User: How can a small protein cover a site where greasy side chains, charged groups and a strand's backbone lie close together, each needing a different partner? The target is pyruvate formate lyase-activating protein from a Chloroflexota bacterium.

Target sequence: MARPRVLTIDVGTGTQDILVFEAGTLIENAVQLIMPSPTALLAEQVAQATADGADLFLTGVTMGGGPDHWAVEAHLRKGLKVSATPDAARTFDDDLTRVEAMGVRVVDGNGAAGARRLEMRDFYFTELMDALRSFHVSTTFDAVAVAVFDHGAAPPGVSDRRFRFDYLREQVERGTGLTGFGFLAAEIPARMES

Starting 94-residue minibinder: GSSFFRAIIYIIIFSGDEPIVFPLDITFDLDADEEELEEALEEVLEEAREFMEENDLDEEEQEILKEAVEATMILALLSLRRRRRNRRRRRRRR

A model of the two together, with the target as the first chain:
């Protein structure tokens, strides 16, 4: 009987912590990574667009966090444009009138011609698997645990965080937000129908 | 008051035709000691046992869930230690 092998991911605002757990293996010998968080990676891409003088069209959905929000504000302060789908815009605020007040134009469908497209994601799973493979770490897992460890002075349930948690829950239940887990695609129920 | 450390966790088990999803929402005091974390683990394991029964998980699935809960709690501990270290460094830099 093979021992269970678990991939555990803590998605934070600045970093994400990754543990490859194998039953019966000492934790000190387990593969552990500390990588930039999804929101930090998005913030870097926004900053590059700012440096390039490129307008932005944001798609996708992410739990979000300070770095990407601050990068978008800085981009707008330089006089460059940002448009976003409604779902991407909700990363900044549930109230889309507030998102437009910050200067992000909410659009349905395709963004403006010539704008650089950036897909907002909570997981860079393919990139993570490639990194593990580069060091000859098996990418076959019996389970994945995705955790958002949040700290603060306030109790759980602060409004902006609830939308992000509810969205992540929906994506896990549908499996679509985790489609970067290549092995999940064959086992995910079809939820795209109305 | 205390600072809180909250974890929203989804454990996804790959067995059979559809993934099994075990959701978990736990809150710790940021200053929780190892005994408090061990007590939290026991509470999570009790929730996992209830989930196993309610969803008729087989022996292999039960083993995978138990190991995933343990792995998740280990990661929580590592994250807590790093957050405590970062909090101390910020205060000293001031």
């Amino acid at each position: 009987m093979a021992r269970p092998r678990v991939l555990t991911i803590d998605v934070g605002t600045g970093t994400q912590d990754i543990l490859v757990f194998e039953a019966g293996t000492l934790i000190e010998n387990a593969v552990q990574l500390i990588m930039p968080s999804p929101t930090a990676l998005l913030a870097e891409q926004v900053a590059q667009a700012t440096a390039d003088g490129a307008d932005l069209f944001l798609t996708g959905v992410t739990m979000g966090g300070g770095p990407d929000h601050w990068a978008v504000e800085a981009h707008l302060r330089k006089g460059l444009k940002v448009s976003a789908t409604p779902d991407a815009a909700r990363t900044f605020d549930d109230d889309l009138t507030r998102v437009e007040a910050m200067g992000v134009r909410v659009v349905d469908g395709n963004g403006a011609a010539g704008a650089r497209r950036l897909e907002m994601r909570d997981f860079y799973f393919t990139e993570l698997m490639d990194a593990l493979r580069s060091f000859h770490v098996s990418t076959t897992f019996d389970a994945v645990a995705v955790a958002v460890f949040d700290h603060g002075a306030a109790p759980p349930g602060v409004s902006d965080r609830r939308f992000r948690f509810d969205y992540l829950r929906e994506q896990v239940e549908r499996g679509t937000g985790l489609t970067g887990f290549g092995f999940l695609a064959a086992e995910i129920p079809a939820r795209m129908e109305s | 008051g205390s600072s809180f450390f909250r974890a929203i966790i989804y454990i996804i088990i790959f067995s059979g035709d559809e993934p099994i999803v075990f959701p978990l929402d736990i809150t710790f005091d940021l200053d929780a000691d190892e005994e408090e974390l061990e007590e939290a683990l026991e509470e999570v394991l009790e929730e996992a046992r209830e989930f196993m029964e309610e969803n008729d998980l087989d022996e292999e699935e039960q083993e995978i869930l138990k190991e995933a809960v343990e792995a998740t709690m280990i990661l929580a501990l590592l994250s807590l230690r790093r957050r405590r270290r970062n909090r101390r460094r910020r205060r000293r830099r001031r």

Reply: In the starting model, the binder's first strand pairs with a target strand while its second helix lies alongside. All structures and binding changes here are computed, not measured.

User: The first variant changes binder Phe5 to Asn, Tyr10 to Phe and Ala71 to Leu. Strand residue Phe5 touches target Phe149, Tyr10 meets target Leu168, Arg169 and Val172, and helical Ala71 meets target Val6 and Phe21. Is predicted affinity better?

Reply: No, poorer, so the starting design stays the parent sequence. Those contacts persist, but the binder shifts and its helix loses others, perhaps displaced by leucine's bulk.

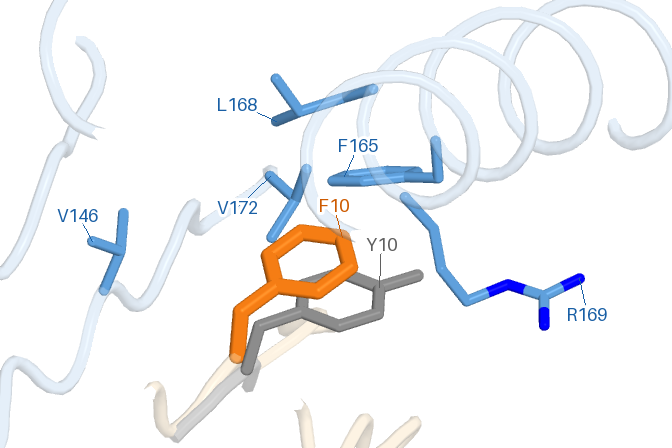
Tyr10 to Phe near target Leu168, Arg169 and Val172, with the old side chain gray, the new orange and the target blue. These views use one predicted model apiece and draw its polar contacts as dashes; a bond that most other predictions lack is treated as absent in the text.

User: Say whether Ala71 to Phe, Ala76 to Met and Arg83 to Asn raise predicted binding. In the helix, Ala76 touches target Phe149 and Arg83 pairs with target Asp10.

Reply: They don't; it is flat, and the parent stands. Phe71 adds target Glu22 while Asn83 gives up the salt bridge, so gains and losses may cancel.

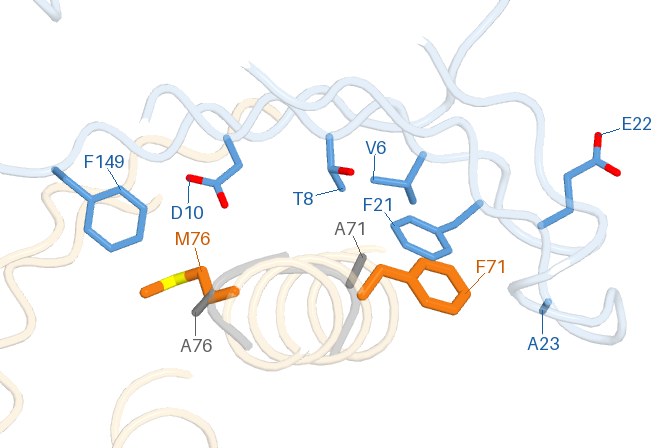
Ala71 to Phe and Ala76 to Met near target Val6, Phe21 and Phe149.

User: Do Ala7 to Arg and Pro19 to Ile leave predicted binding better or worse? Ala7 touches target Phe149; Pro19, in the second strand, grazes target Pro189.

Reply: Better, and both enter the parent sequence. Arg7 lies along target Ala147, Val148 and Phe149 and pairs with Asp10, plausibly suiting this mixed surface with its long stem and charged tip. Ile19 reaches target Phe183 and may contribute too.

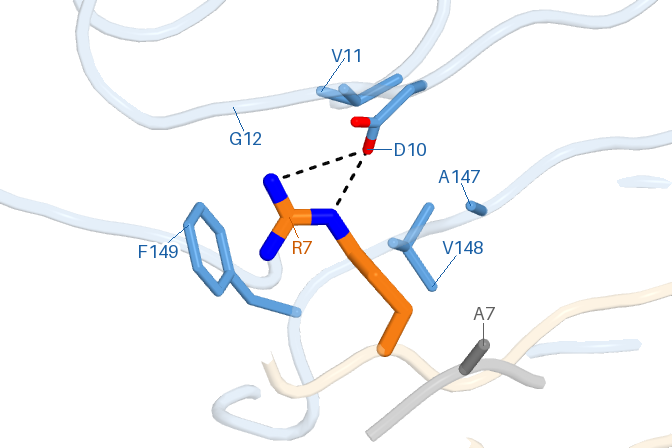
Ala7 to Arg near target Asp10, Ala147 and Phe149.

User: Verdict on Ile11 to Tyr, Ile20 to Arg and Pro23 to Leu? Ile11 touches target Ala145, Ile20 has no stable partner, and Pro23 meets target Arg161 and Ile188.

Reply: Neutral in prediction, so none is kept. Tyr11 and Leu23 find no new partners, and Arg20 stays unengaged.

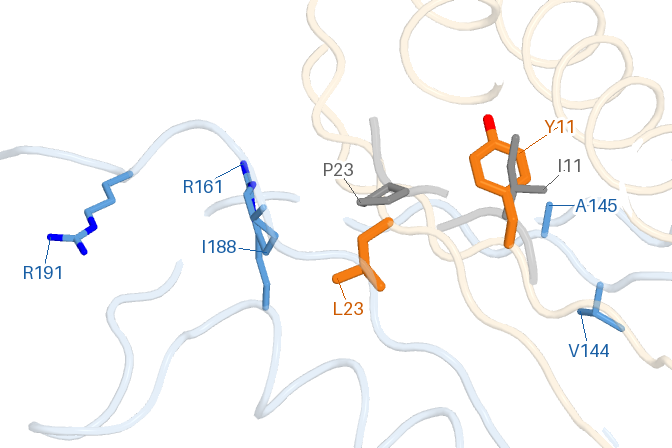
Ile11 to Tyr and Pro23 to Leu near target Ala145 and Arg161.

User: Would Ile8 to Leu, Phe14 to Glu, Phe51 to Glu and Asn55 to Leu be worth keeping? Ile8 touches target Asp150, Phe14 covers target residues 142 to 144 and Val172, and the first-helix pair touch target Arg191.

Reply: No, predicted binding declines. Leu8 meets target Leu168, but the first helix releases Arg191. Glu14 loses its backbone hydrogen bond, possibly repelled by target Asp142.

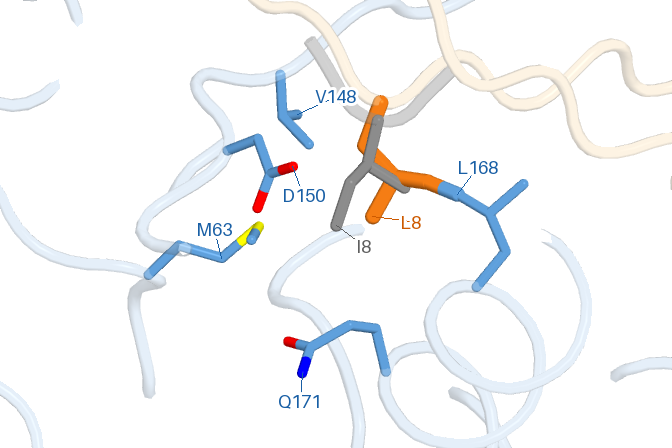
Ile8 to Leu near target Val148, Asp150 and Leu168, with the old binder overlaid on the new pose.

User: Does a variant with Phe51 to Tyr and Ala71 to Tyr bind more tightly in prediction? They currently touch target Arg191, and Val6 and Phe21, respectively.

Reply: No, far less tightly. Tyr51 only grazes Arg191, and Tyr71 loses Val6. A large, polar-tipped ring may fit that greasy patch badly, though neither change is isolated.

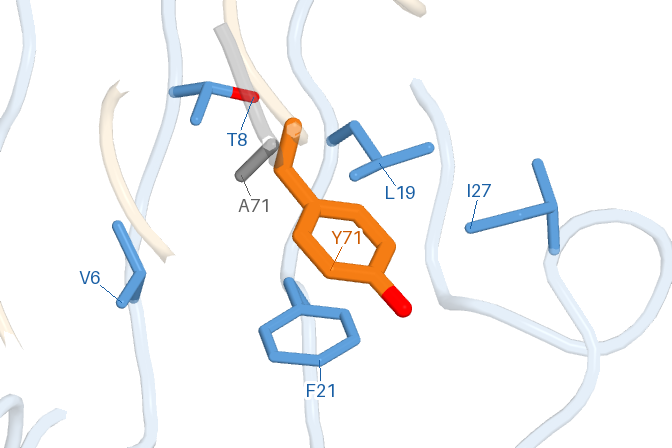
Ala71 to Tyr near target Val6, Leu19 and Phe21.

User: Do Ile8 to Thr, Val21 to Glu, Leu75 to Asn and Ser79 to Arg improve predicted affinity? Ile8 touches target Asp150, and Val21 target Phe165 and Met192. Helical Leu75 and Ser79 lie by target Asp10 and Asp17.

Reply: Yes, and this becomes the parent sequence. Thr8 keeps the strand pairing, and Glu21 pairs with target Arg162. Asn75 hydrogen-bonds to target Asp17's backbone, while Arg79 bridges both aspartates and bonds to Thr15. Better matching of charge and polarity probably helps, with the credit shared.

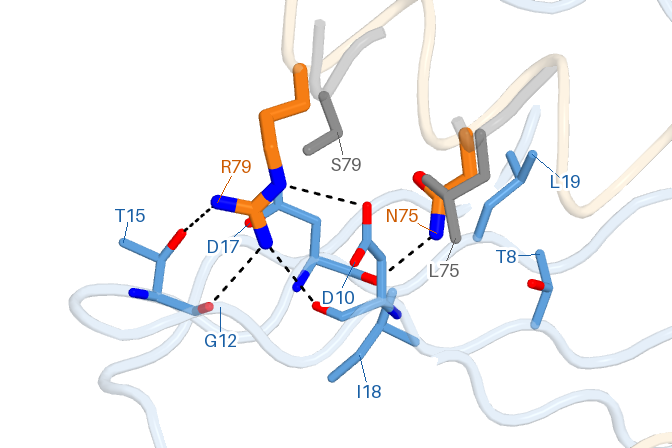
Leu75 to Asn and Ser79 to Arg near target Asp10, Thr15 and Asp17.

User: Say whether Glu18 to Arg, Phe51 to Gln, Glu53 to Val and Thr72 to Ala raise predicted binding. The glutamates lack partners, Phe51 brushes target Arg191, and Thr72 brushes target Thr8 and Ala145.

Reply: They don't; it is level, and the parent stays. None gains a firm contact, which likely explains it.

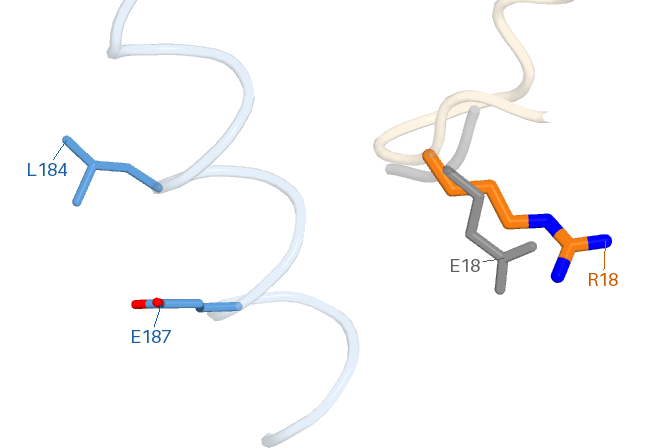
Glu18 to Arg with target Leu184 and Glu187.

User: Better or worse with Ile13 to Phe, Glu21 to Arg, Thr72 to Arg and Asn75 to His? Ile13 and Thr72 hardly engage; Glu21 holds target Arg162, and Asn75 the backbone of target Asp17.

Reply: Far worse, by prediction. Phe13 touches target Ala143, Arg72 pairs with target Asp10, and His75 spreads over more surface. But the Asp17 bond goes, and Arg21 trades a salt bridge for likely repulsion from target Arg169.

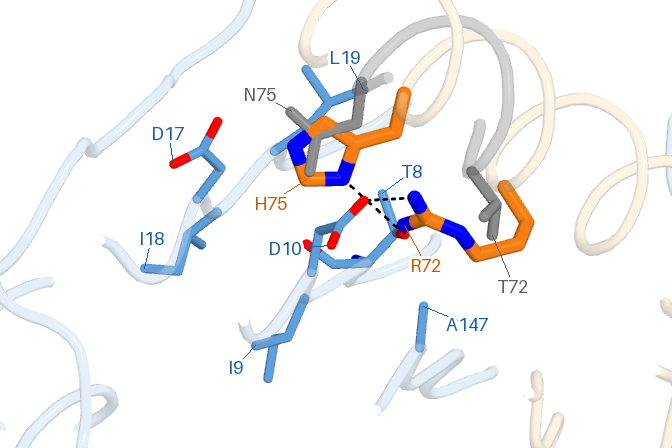
Asn75 to His and Thr72 to Arg near target Thr8, Asp10 and Asp17.

User: Verdict on Phe5 to Met, Glu21 to Asp and Ala71 to Val? They touch target Asp10, Arg162 and the Val6 patch, respectively.

Reply: Detrimental in the model. Met5 moves to target Phe149 and His151, the shorter Asp21 switches to target Arg169, and Val71 leaves Val6 for Thr8 and Leu19. These swaps don't clearly explain the decline.

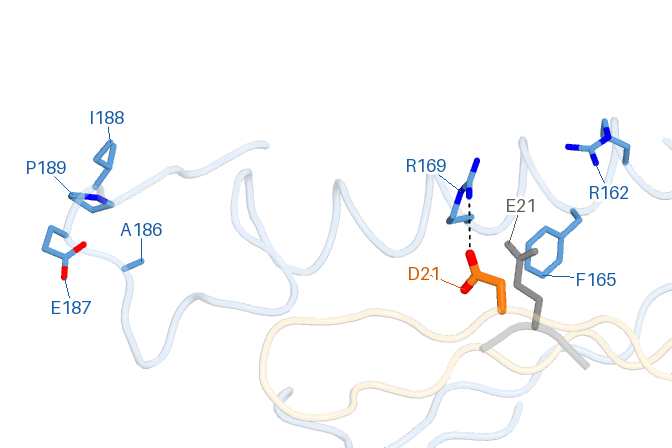
Glu21 to Asp near target Arg162, Phe165 and Arg169.

User: Would Arg7 to His, Ile13 to Arg, Phe51 to Tyr and Asn75 to Ser be worth adopting? Arg7 holds target Asp10 and Asn75 target Asp17; the others make only glancing contact.

Reply: No, computed binding falls. Arg13 and Tyr51 gain nothing, while His7 and Ser75, probably too short, lose the salt bridge and hydrogen bond.

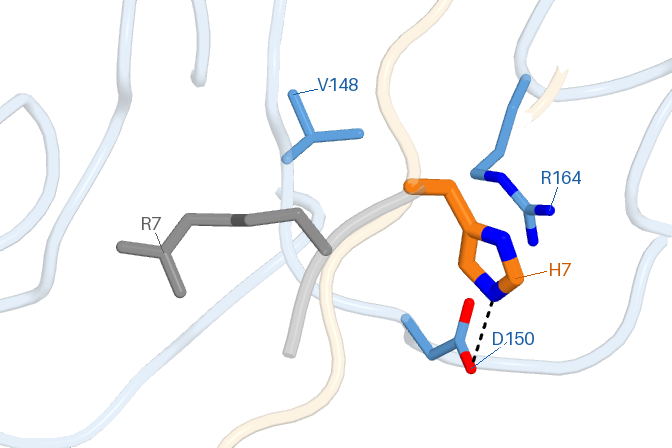
Arg7 to His near target Val148 and Asp150, with the old binder overlaid on the new pose.

User: Do Phe14 to Pro, Phe22 to Tyr and Pro23 to Ala tighten predicted binding? Phe14 bonds to target Asp142's backbone and touches its neighbors, Phe22 grazes target Phe165, and Pro23 meets target Arg161 and Phe165.

Reply: Yes, and all three join the parent sequence. Pro14 gives up its old contacts for target Phe183; the others keep theirs. Contacts don't explain the gain, though proline may stabilize the strand's end.

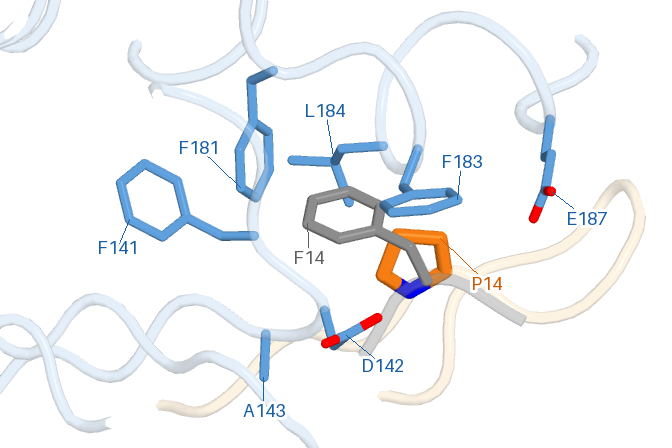
Phe14 to Pro near target Asp142 and Phe183.

User: Is predicted affinity better with Ile9 to Phe, Ala23 to Arg, Asn75 to Trp and Arg82 to Lys? Ile9 touches target Ala147, Ala23 target Arg161, and both helix residues hold target Asp17.

Reply: No, poorer. Phe9 touches more, but binder Arg7 loses its packing, perhaps crowded out. Arg23 leaves Arg161, Trp75 drops the hydrogen bond, and Lys82 disengages.

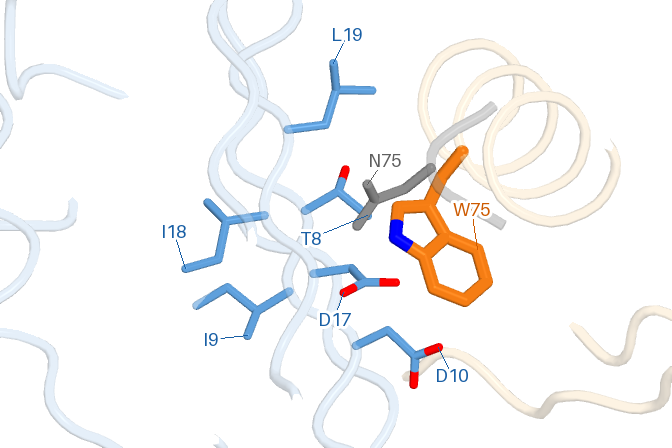
Asn75 to Trp near target Thr8, Asp17 and Leu19.

User: Say whether Thr8 to Tyr and Arg79 to Asn raise predicted binding. Thr8 touches target Asp150; Arg79 bridges target Asp10 and Asp17.

Reply: They don't; it holds steady, and neither is kept. Tyr8 adds packing against target Val148 and His151, while Asn79 only hydrogen-bonds to Asp10. Either the effects offset, or those salt bridges matter less than they appear to.

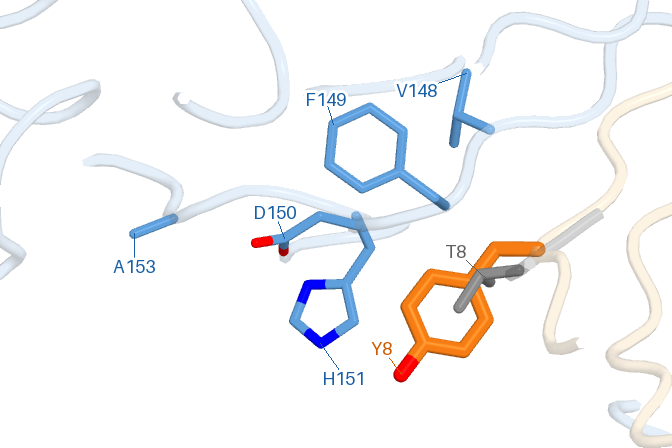
Thr8 to Tyr near target Val148, Asp150 and His151.

User: Better or worse with Glu63 to Tyr, Glu67 to Tyr, Asn75 to Gln and Arg82 to Tyr? Both helical glutamates touch target Pro4, and the others hold target Asp17.

Reply: Predicted worse. Tyr63 and Tyr67 gain contacts and Gln75 keeps the backbone bond, but Tyr82 loses the salt bridge, which may outweigh the added packing.

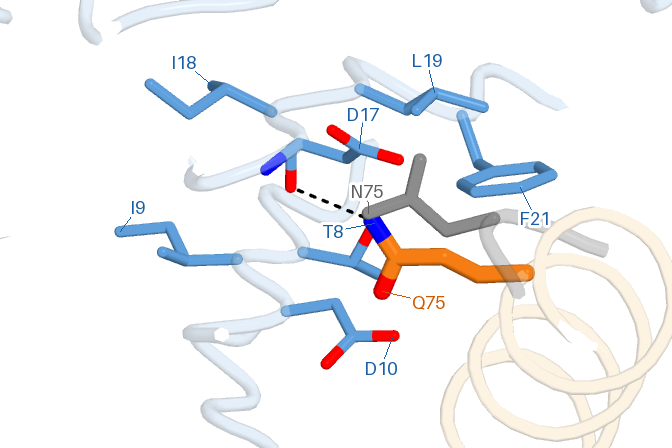
Asn75 to Gln near target Thr8, Asp17 and Leu19.

User: Verdict on Tyr10 to Ser, Glu67 to Leu and Ile74 to Val? Tyr10 touches target Val148, Asp150, Arg164 and Phe165; the other two share target Phe21.

Reply: Computed as neutral, so the parent remains. Ser10 keeps Phe165 and its backbone bond to target Val146. Val74 loses Phe21, but Leu67 extends to target Val6, Glu22 and Ala23, possibly compensating.

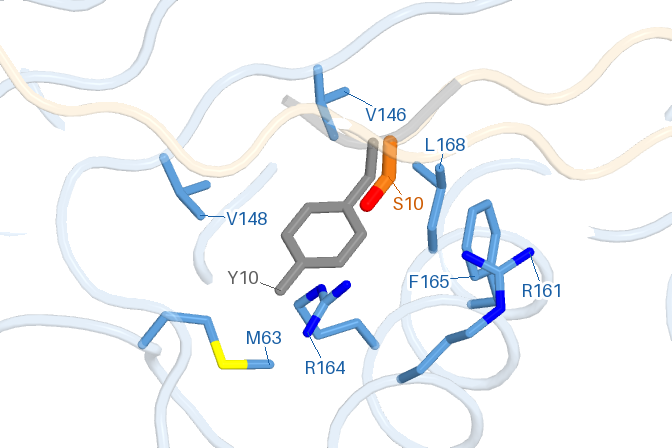
Tyr10 to Ser near target Val146, Arg164 and Phe165.

User: Would Ile12 to Lys, Pro14 to Val and Glu21 to Trp be worth keeping? Ile12 nestles against target Phe165, Leu168 and Val172, Pro14 touches target Phe183, and Glu21 now pairs with target Arg162 and Arg169.

Reply: No, predicted binding drops. Val14 restores the backbone bond to target Asp142, but Lys12 abandons the greasy patch and Trp21 forfeits the salt bridges, both likely costs.

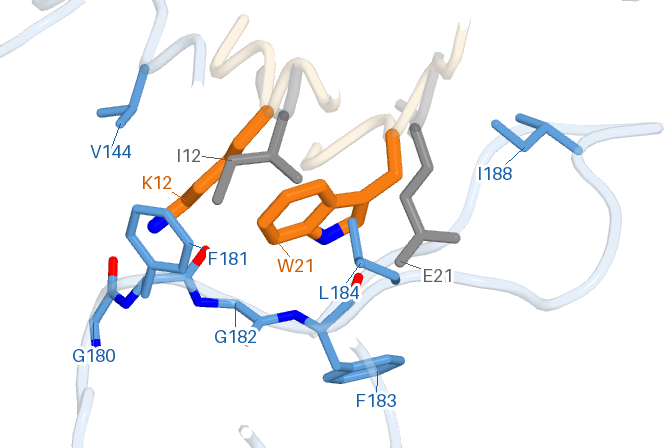
Glu21 to Trp and Ile12 to Lys near target Val144 and Gly182, with the old binder overlaid on the new pose.

User: Do Gly16 to Tyr and Asp25 to Trp tighten predicted binding? Loop residue Gly16 has no partner; Asp25 pairs with target Arg161.

Reply: No, they loosen it. Tyr16 finds nothing, and Trp25 exchanges the salt bridge for contact with target Asp150. Lost charge pairing or reduced loop flexibility could be responsible.

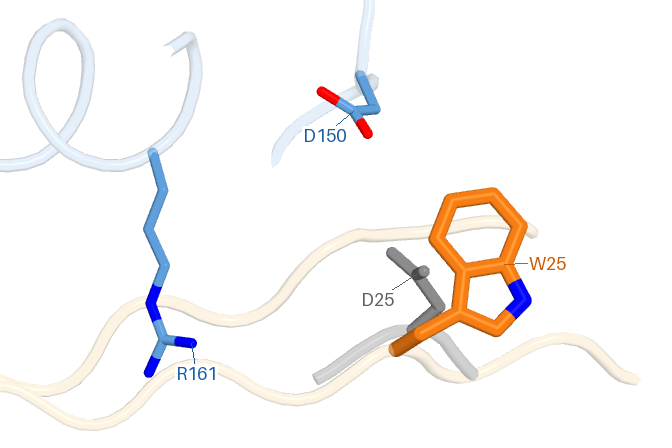
Asp25 to Trp near target Asp150 and Arg161.

User: Which design comes out best, and what does this target want?

Reply: The parent sequence carrying Arg7, Thr8, Pro14, Ile19, Glu21, Tyr22, Ala23, Asn75 and Arg79 is predicted to bind far better than the start, with a confidently modelled interface.

Final sequence: GSSFFRRTIYIIIPSGDEIIEYALDITFDLDADEEELEEALEEVLEEAREFMEENDLDEEEQEILKEAVEATMINALLRLRRRRRNRRRRRRRR

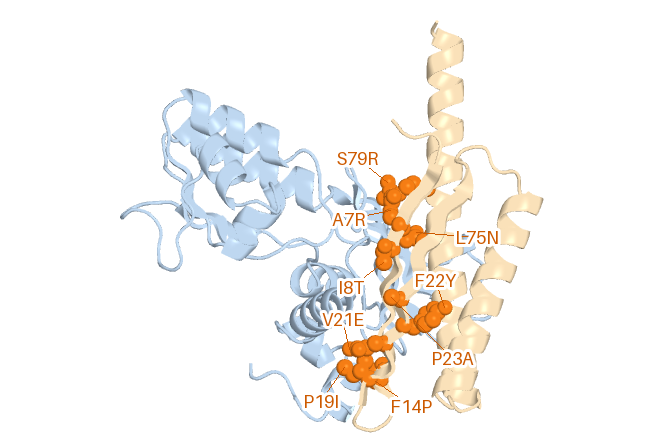
The final complex, with the target pale blue, the binder pale orange and changed side chains as orange spheres.

The predictions favor a binder strand whose positions 8, 10 and 12 pair with the backbone of target Val148, Val146 and Val144, with hydrophobic Ile12 against target Phe165, Leu168 and Val172 and proline at 14. They favor arginines at binder 7, 79 and 82 facing target Asp10 and Asp17, although 79 may be replaceable, and acidic Glu21 and Asp25 facing target Arg162, Arg169 and Arg161.

On the binder helix, they favor small Ala71 against target Val6 and Phe21, and Asn75 bonding to target Asp17's backbone. No variant enlarging 71 improves predicted binding, and every variant replacing Asn75 or Glu21 lowers it. Because changes come in groups, these preferences are inferences, but they argue against charge at 12, a positive residue at 21, and trading charge pairs for bulk.